# Designing a nanobody against an Algoriphagus host attachment protein

Our target was a host attachment protein from Algoriphagus, or possibly one domain of it.

Target sequence: METKENKKLGVWMDQSHAFLISCENHQASLLEEVESPVESMVRYPGETDSKIRVGSTHAASNNEIKTNHIHQEQVKRYFSLLEDKLAGYDEILLSGPGVLKTQFLKQISSNKAFSKVKVHTVDADKMTSNQLLAFVKNHFS

Starting nanobody, numbered sequentially along the chain: EVQLVESGGGLVQTGDSLRLSCAASGSNVRLYRGAWFRQAPGKQRELVARVRSNGSIEYADFAKVRFTISRDTAKQTVYLQMSSLRPEDTAVYYCAVRYLFEPYWGQGTQVTVSS

Here is the predicted structure of the unmutated complex.
């Protein structure tokens, strides 16, 4: 008879946020939302007026280099935050749109703390909250 | 289902302070995000202040000196401390939280500042 508890976690993630959904006793529930530091790197309302470029033809190239470097650092922070939250689970579902979850999977695959963790990736566009909870529950049932 | 209950509004004088409270309830609800919006008569609803899940805070320009948003996750409550109130702060103040993809709104609490 199996004696260990199998801890299961569903993750839906995109560039803006990740939802961590526990699955216990055939019930899925939101455990935590992790907000991405990557969101809104380009602009926020009220911050964009300094882009008036009268007499400045070189600002674009410097902004592109700074923006790219800031983006890479923020993605690393986002993944590090998520990695800390996923520690201790036996099975993980990574879901969400696009390639971000695949990039995250690549990072955790190189971490020995996750060497025994069963990880599945599934493409999943934004859905209703009830659909997301059901999606996670159904995956682990 | 998430339920939000606002309190603390009322009629006050210019220069007074008020503290608005927004209590959230519901199964497995945690206030990872909380926000206050306001809507004056004939105006569009506008952000006053927001607390993000990581604890960072965003204020509208009119609020960043005079208002303070905070949260107590143990009590599932978001607060808005308003100081140095002015007649232009008169509005219905709404609490908002987000659970997964969906926003939830309170019923609103009236704040009226007389000159």
């Amino acid at each position: 008879m199996e004696t260990k508890e199998n801890k299961k976690l569903g993750v839906w993630m995109d560039q803006s946020h990740a939802f961590l959904i526990s699955c216990e006793n055939h019930q899925a529930s939101l455990l935590e939302e992790v907000e991405s530091p990557v969101e809104s790197m380009v602009r926020y309302p009220g911050e964009t007026d300094s882009k008036i470029r009268v007499g400045s033809t070189h600002a674009a190239s410097n902004n592109e280099i700074k923006t790219n470097h800031i983006h890479q650092e923020q993605v690393k922070r986002y993944f590090s935050l998520l990695e800390d939250k996923l520690a201790g689970y036996d099975e993980i579902l990574l879901s969400g749109p696009g390639v971000l979850k695949t990039q995250f999977l690549k990072q955790i695959s190189s971490n020995k703390a996750f060497s025994k963790v069963k990880v599945h990736t599934v493409d999943a566009d934004k859905m209703t909250s009830n659909q997301l909870l059901a999606f996670v529950k159904n995956h682990f049932s | 289902e998430v339920q939000l209950v606002e309190s603390g509004g009322g009629l006050v004088q210019t220069g007074d302070s008020l503290r608005l409270s927004c209590a959230a309830s519901g199964s497995n609800v945690r206030l990872y995000r909380g926000a206050w919006f306001r809507q004056a008569p004939g105006k569009q609803r506008e952000l006053v202040a927001r607390v993000r899940s990581n604890g960072s805070i965003e204020y509208a320009d009119f609020a960043k000196v005079r208002f303070t948003i905070s949260r107590d996750t143990a009590k599932q409550t978001v607060y808005l401390q308003m100081s140095s109130l002015r007649p232009e702060d008169t509005a219905v103040y709404y609490c908002a939280v987000r659970y997964l993809f969906e926003p939830y709104w309170g019923q609103g609490t009236q704040v009226t500042v007389s000159s």

Every structure here, and every gain, loss or neutral effect, is a computational estimate rather than a measurement.

## 1. A96M

We began with A96M in the nanobody's CDR3, which was predicted to be tolerated, with no real gain. Neither version settled into a reliable position on the target, so we could not tell what the longer side chain touched. The starting sequence remained the working design.

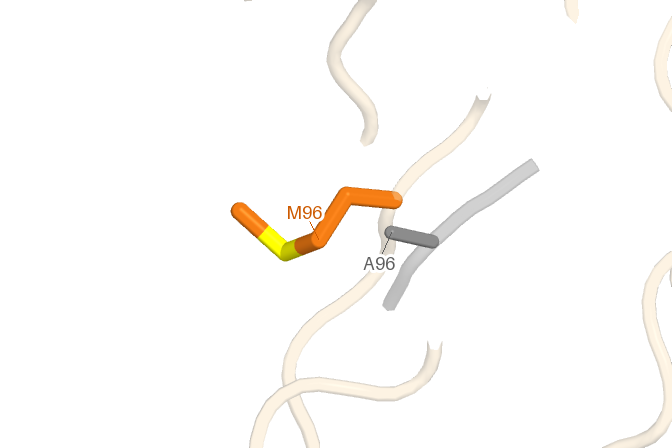
A96M, with no target residue near enough to draw; in close-ups the old side chain is gray, the new one orange and target residues blue. Only one of the repeated predictions is pictured each time, with dashes for its possible hydrogen bonds; the text goes by what most predictions agree on, which may be fewer bonds.

## 2. R52K and Y99S

Combining R52K in CDR2 with Y99S in CDR3 gave a poorer predicted binder. The first replacement kept a positive charge, and the second removed an aromatic ring. With the binding mode still uncertain, no contacts could explain the decline, and we kept neither.

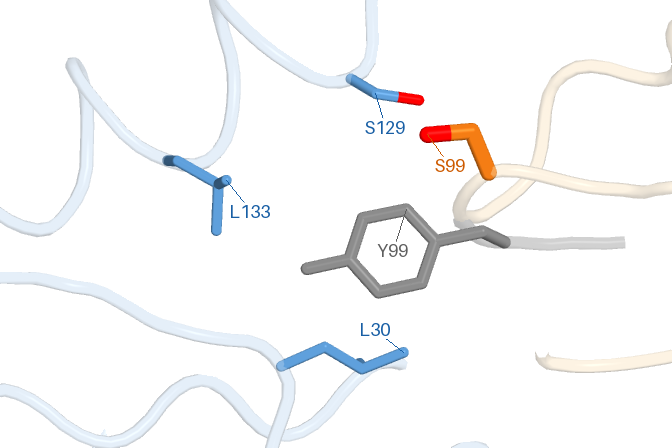
Y99S with target L30, S129 and L133.

## 3. R98H and Y99A

The neighboring CDR3 replacements R98H and Y99A were predicted to be damaging. Together they removed most of a positive charge and a large ring, but the model again offered no dependable interface to interpret. Both were dropped.

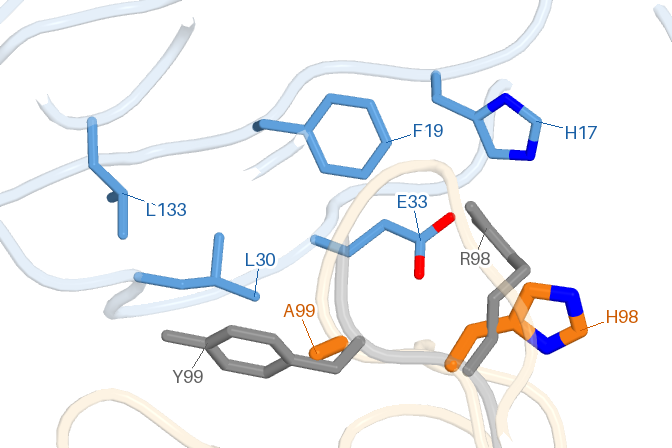
R98H and Y99A with target H17, F19, L30, E33 and L133.

## 4. L100N and F101H

Further along CDR3, L100N with F101H was predicted to destabilize the complex. Two hydrophobic side chains became more polar, which may have left less surface suited to burial, though the placement was too uncertain to check. The working design stood.

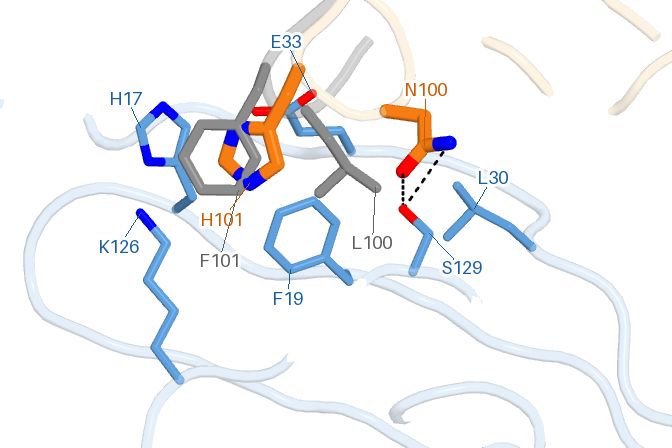
L100N and F101H with target H17, F19, L30, E33, K126 and S129, the old binder laid onto the new pose.

## 5. S53R and Y99S

Next came S53R in CDR2 with Y99S in CDR3, a poorer predicted binder that we set aside. Its orientation was also unresolved, leaving the cause open. Every candidate so far that shortened binder Y99 had declined, but each carried another replacement too.

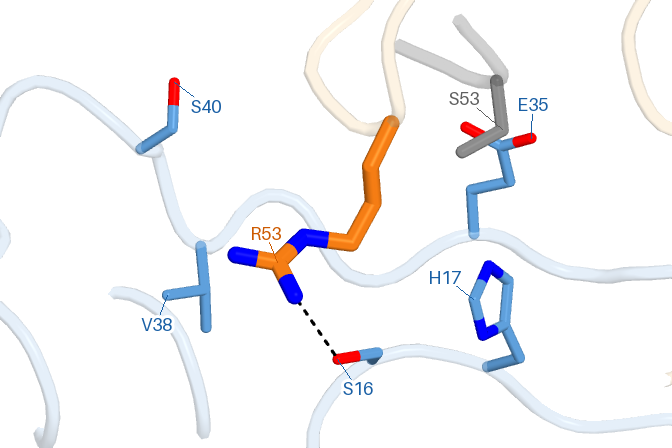
S53R with target S16, H17, E35, V38 and S40, the old binder laid onto the new pose.

## 6. Y32F and E58D

Y32F in CDR1 and E58D in CDR2 together made a better predicted binder, and a well-defined complex appeared for the first time. Binder F32 lay along the target strand formed by L30, L31, E32 and E33, while binder D58 made no consistent contact.

A ring without its hydroxyl plausibly suited the leucines and the carbon stems of the glutamates. Since the replacements arrived together, we could not credit either alone. This became the working design.

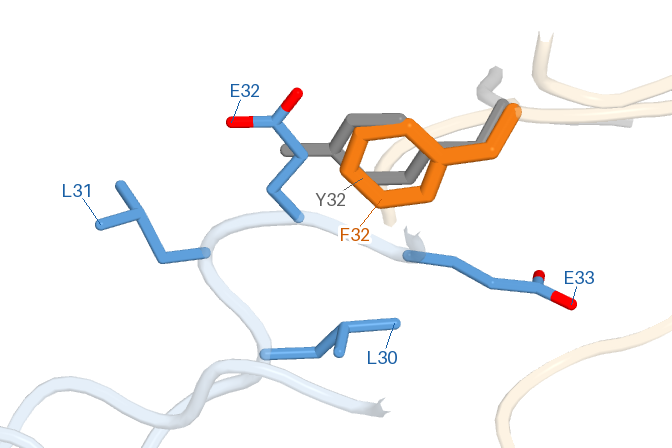
Y32F with target L30, L31, E32 and E33.

## 7. S53A

On its own, S53A in CDR2 was predicted to be advantageous. The serine had touched target E33 and E35 and formed a hydrogen bond to the E35 backbone. Alanine still rested against E33 and bonded to E35 through its own backbone, so the hydroxyl appeared dispensable.

Elsewhere, binder F37, A96 and R98 gained contacts with target E47, Y44 and V42, respectively. Binder R33 lost its salt bridge to target E35, and binder E102 left target S129. Perhaps the small methyl group let the nanobody sit closer to the target's Y44 loop. We carried S53A forward.

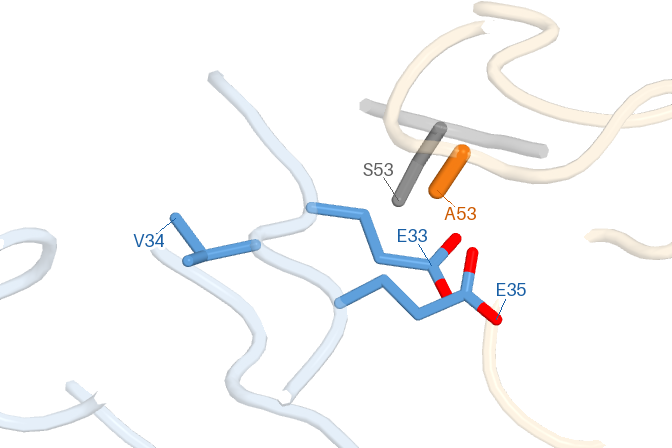
S53A with target E33, V34 and E35.

## 8. A35L, Y59W and F101N

A candidate with A35L in CDR1, Y59W in CDR2 and F101N in CDR3 was predicted to be severely damaging, and it no longer docked reliably. Binder A35 had sat against target Y44, and binder Y59 had no regular partner. Binder F101 had nestled among target W12, F19, K126, M127 and L132.

Asparagine seemed a poor match for that largely hydrophobic patch, but leucine might also have crowded target Y44. We kept none of the three.

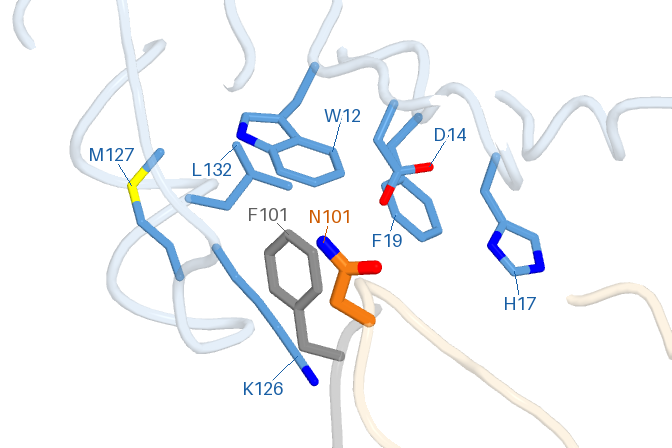
F101N with target W12, D14, H17, F19, K126, M127 and L132.

## 9. R30Y, R98Q and F101Y

R30Y in CDR1, with R98Q and F101Y in CDR3, gave a much poorer predicted binder whose placement was again uncertain. Binder R30 had only grazed target L30 and L31, while binder R98 had leaned on target V42 and Y44.

Tyrosine preserved the ring at binder position 101 but added a hydroxyl, which may be costly to bury near target W12 and F19. With three replacements at once, that remained a suspicion. The working design was unchanged.

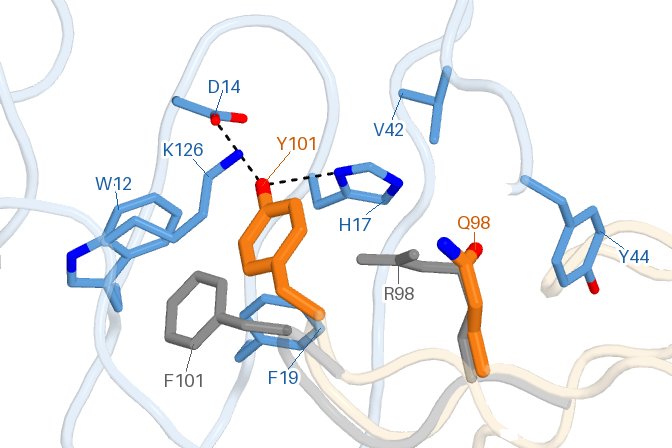
R98Q and F101Y with target W12, F19, V42, Y44 and K126.

## 10. N28G and F101N

Pairing N28G in CDR1 with F101N in CDR3 was predicted to destabilize the complex. This time the interface stayed readable. Binder position 28 had no lasting contact in either form, while N101 kept target F19 and K126 but lost W12, M127 and L132.

Binder N54 gained a backbone hydrogen bond to target E35, and binder E102 returned to target S129. These apparently did not make up for the emptier hydrophobic patch, although the glycine could also have contributed. We discarded the pair.

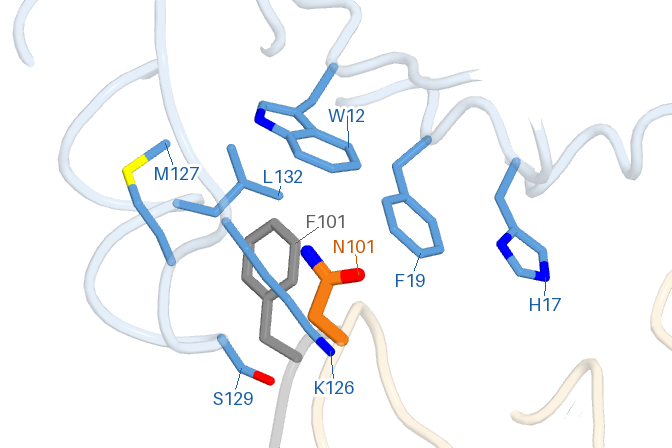
F101N with target W12, F19, K126, M127 and L132.

## 11. D58T and L100H

D58T in CDR2 and L100H in CDR3 were predicted to be strongly damaging, and the defined binding mode disappeared. Binder D58 had no stable contact, whereas binder L100 had fitted against target F19, L30, S129 and L133. A polar histidine in that mostly oily setting was the likelier cause, though it was not tested alone. Neither replacement stayed.

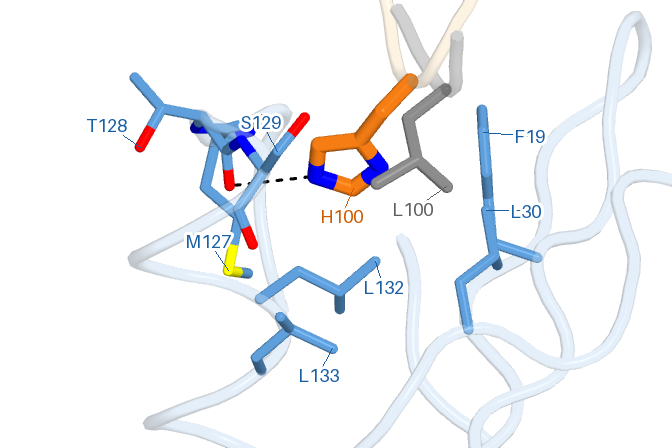
L100H with target F19, L30, S129 and L133.

## 12. A96M and R98V

Two CDR3 replacements, A96M and R98V, were predicted to stabilize the complex. Methionine kept alanine's contact with target Y44, and valine met target P45 where arginine had touched V42 and Y44. Binder R33 gained contacts with target H17, E33 and Y44, while binder F37 lost Y44.

Nonpolar side chains plausibly suited the tyrosine and proline rings of this target loop. A96M had been neutral in the first candidate, but that sequence had no settled interface, so valine could not take sole credit. Both entered the working design.

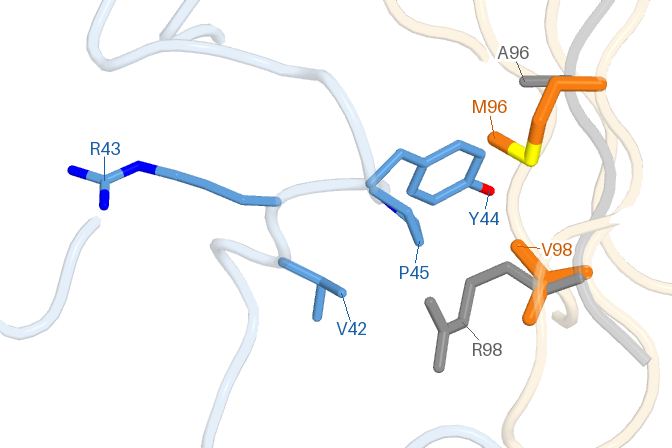
A96M and R98V with target V42, R43, Y44 and P45.

## 13. G34A and S56G

With G34A in CDR1 and S56G in CDR2, we obtained a better predicted binder. The local contacts did not explain it: binder position 34 only brushed target Y44 before and after, and position 56 stayed free of steady contacts.

Binder R33 traded close contact with target E33 for F19, and binder N54 gained contact and a backbone hydrogen bond with target E35. Binder R52 lost its hydrogen bond to the target S40 backbone. Moving a glycine from one loop to another may have adjusted their shapes. We adopted both replacements.

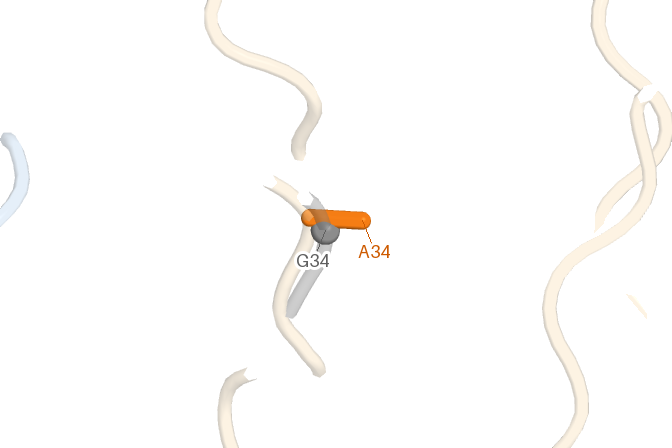
G34A, with no target residue close enough to be shown.

## 14. R52D

The single CDR2 replacement R52D was predicted to be damaging. Arginine had formed a salt bridge with target E35. Aspartate still touched that glutamate, but put negative charge beside negative charge, so repulsion was the natural explanation.

Among other shifts, binder F32, R33 and L47 lost contact with target L31, F19 and E47, respectively. New hydrogen bonds from binder R33 to target H17 and binder N54 to the target E35 backbone did not offset the decline. We retained arginine.

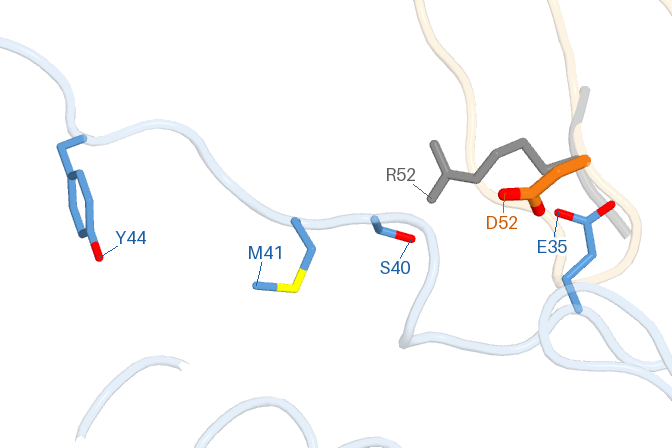
R52D with target E35, S40, M41 and Y44.

## 15. L31V, I57S and Y99T

L31V in CDR1, I57S in CDR2 and Y99T in CDR3 were jointly predicted to be advantageous. Binder positions 31 and 57 had no persistent contacts before or after. Binder Y99 had touched target L30 and made a backbone hydrogen bond to S129, whereas threonine only skimmed target L30, E33 and S129.

Meanwhile, binder R30 settled against target L30, and binder L100 gained a backbone hydrogen bond to target E33. Binder A53 lost its bond to target E35, and binder E102 left target T128. The smaller threonine may have made room for its neighbors, but serine and alanine here had been part of poorer candidates, so size alone was no rule. All three went into the working design.

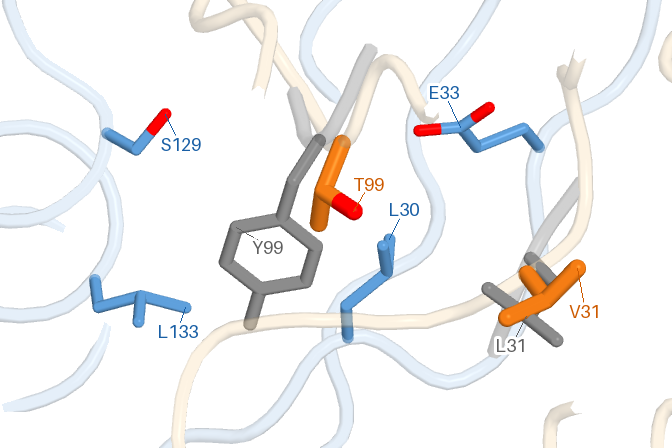
L31V and Y99T with target L30, E33, S129 and L133.

## 16. R50K

R50K in CDR2 was predicted to be tolerated, leaving binding about the same. Like arginine, lysine formed a hydrogen bond to the target V42 backbone, touched Y44 and made a salt bridge with E47, against which it also rested. Either long, positive side chain seemed able to do this job. With no gain, we kept arginine.

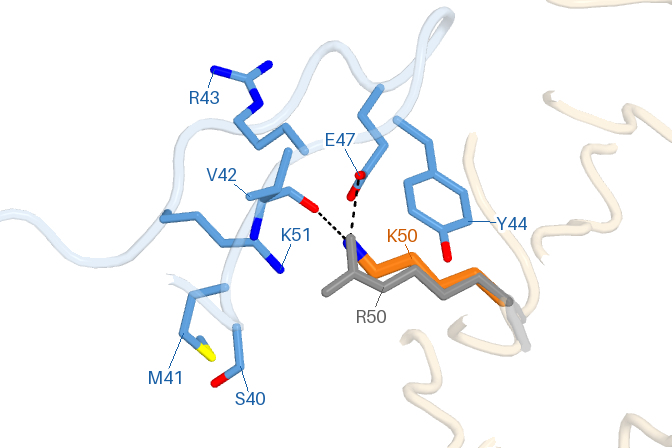
R50K with target V42, Y44 and E47.

## 17. N28I, R52Q and V98Y

N28I in CDR1, R52Q in CDR2 and V98Y in CDR3 were predicted to destabilize the complex greatly, and no trustworthy arrangement remained. By now binder N28 was hydrogen-bonded to target N130, a bond isoleucine's side chain cannot make. Glutamine lacked the charge for binder R52's salt bridge to target E35, and tyrosine added bulk where binder V98 had met target P45. Any of these could have mattered, and all were dropped.

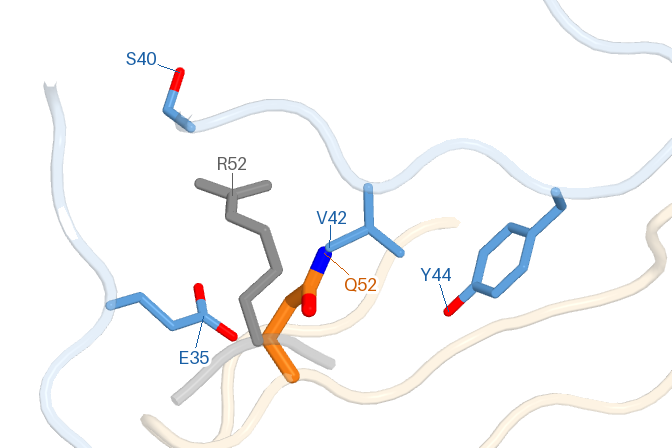
R52Q with target E35, S40, V42 and Y44.

## 18. A53G

A53G in CDR2 gave a far poorer predicted binder. Glycine made a backbone hydrogen bond to target E35 but gave up alanine's contact with target E33. Binder R52 lost its salt bridge to target E35 and binder F32 lost target L30, while binder N28 picked up target S29.

Removing the methyl group probably cost both a snug contact and some loop rigidity. Alanine, which had also outperformed serine, stayed.

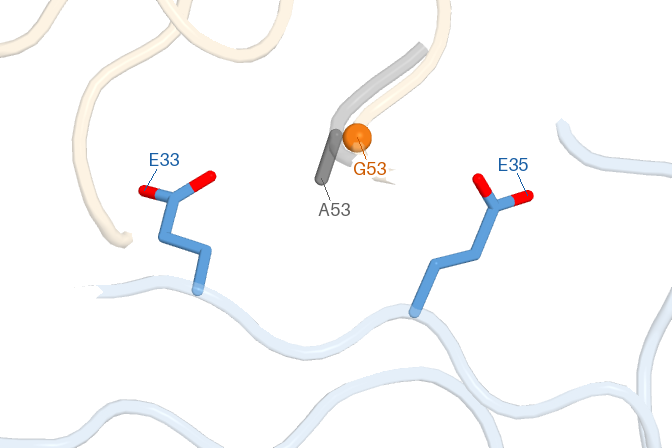
A53G with target E33 and E35.

## What the predictions favor

The best design was candidate 15, a far better predicted binder than the start, with a confidently modelled interface. It carried L31V, Y32F, G34A, S53A, S56G, I57S, E58D, A96M, R98V and Y99T.

Final sequence: EVQLVESGGGLVQTGDSLRLSCAASGSNVRVFRAAWFRQAPGKQRELVARVRANGGSDYADFAKVRFTISRDTAKQTVYLQMSSLRPEDTAVYYCMVVTLFEPYWGQGTQVTVSS

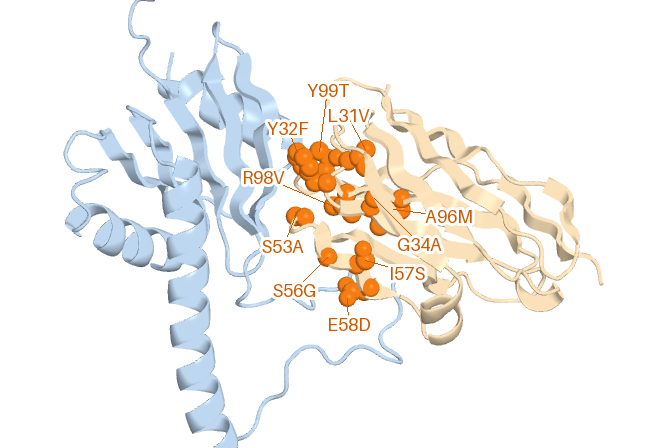
The whole final complex, with the target pale blue, the binder pale orange and side chains that differ from the start as orange spheres.

The predictions favored hydrophobic side chains at binder positions 100 and 101: leucine against target F19, L30 and L133, and phenylalanine among target W12, F19, M127 and L132. Along the target's L30 to E33 strand, they favored binder F32 and the small methyl group of A53. At the target's Y44 and P45, nonpolar M96 and V98 did well as a pair.

The target's glutamates were best met with positive charge. Binder R33 paired with target E33, binder R52 with target E35, and either arginine or lysine at binder position 50 with target E47. Hydrogen bonds from binder N28 to target N130, and from binder F101 and E102 to target S129, supported the interface.

The clearest things to avoid, each tested alone, were a negative charge at binder position 52 and glycine at 53. More polar side chains at 100 or 101 also accompanied weaker predicted binding every time, though always alongside another replacement.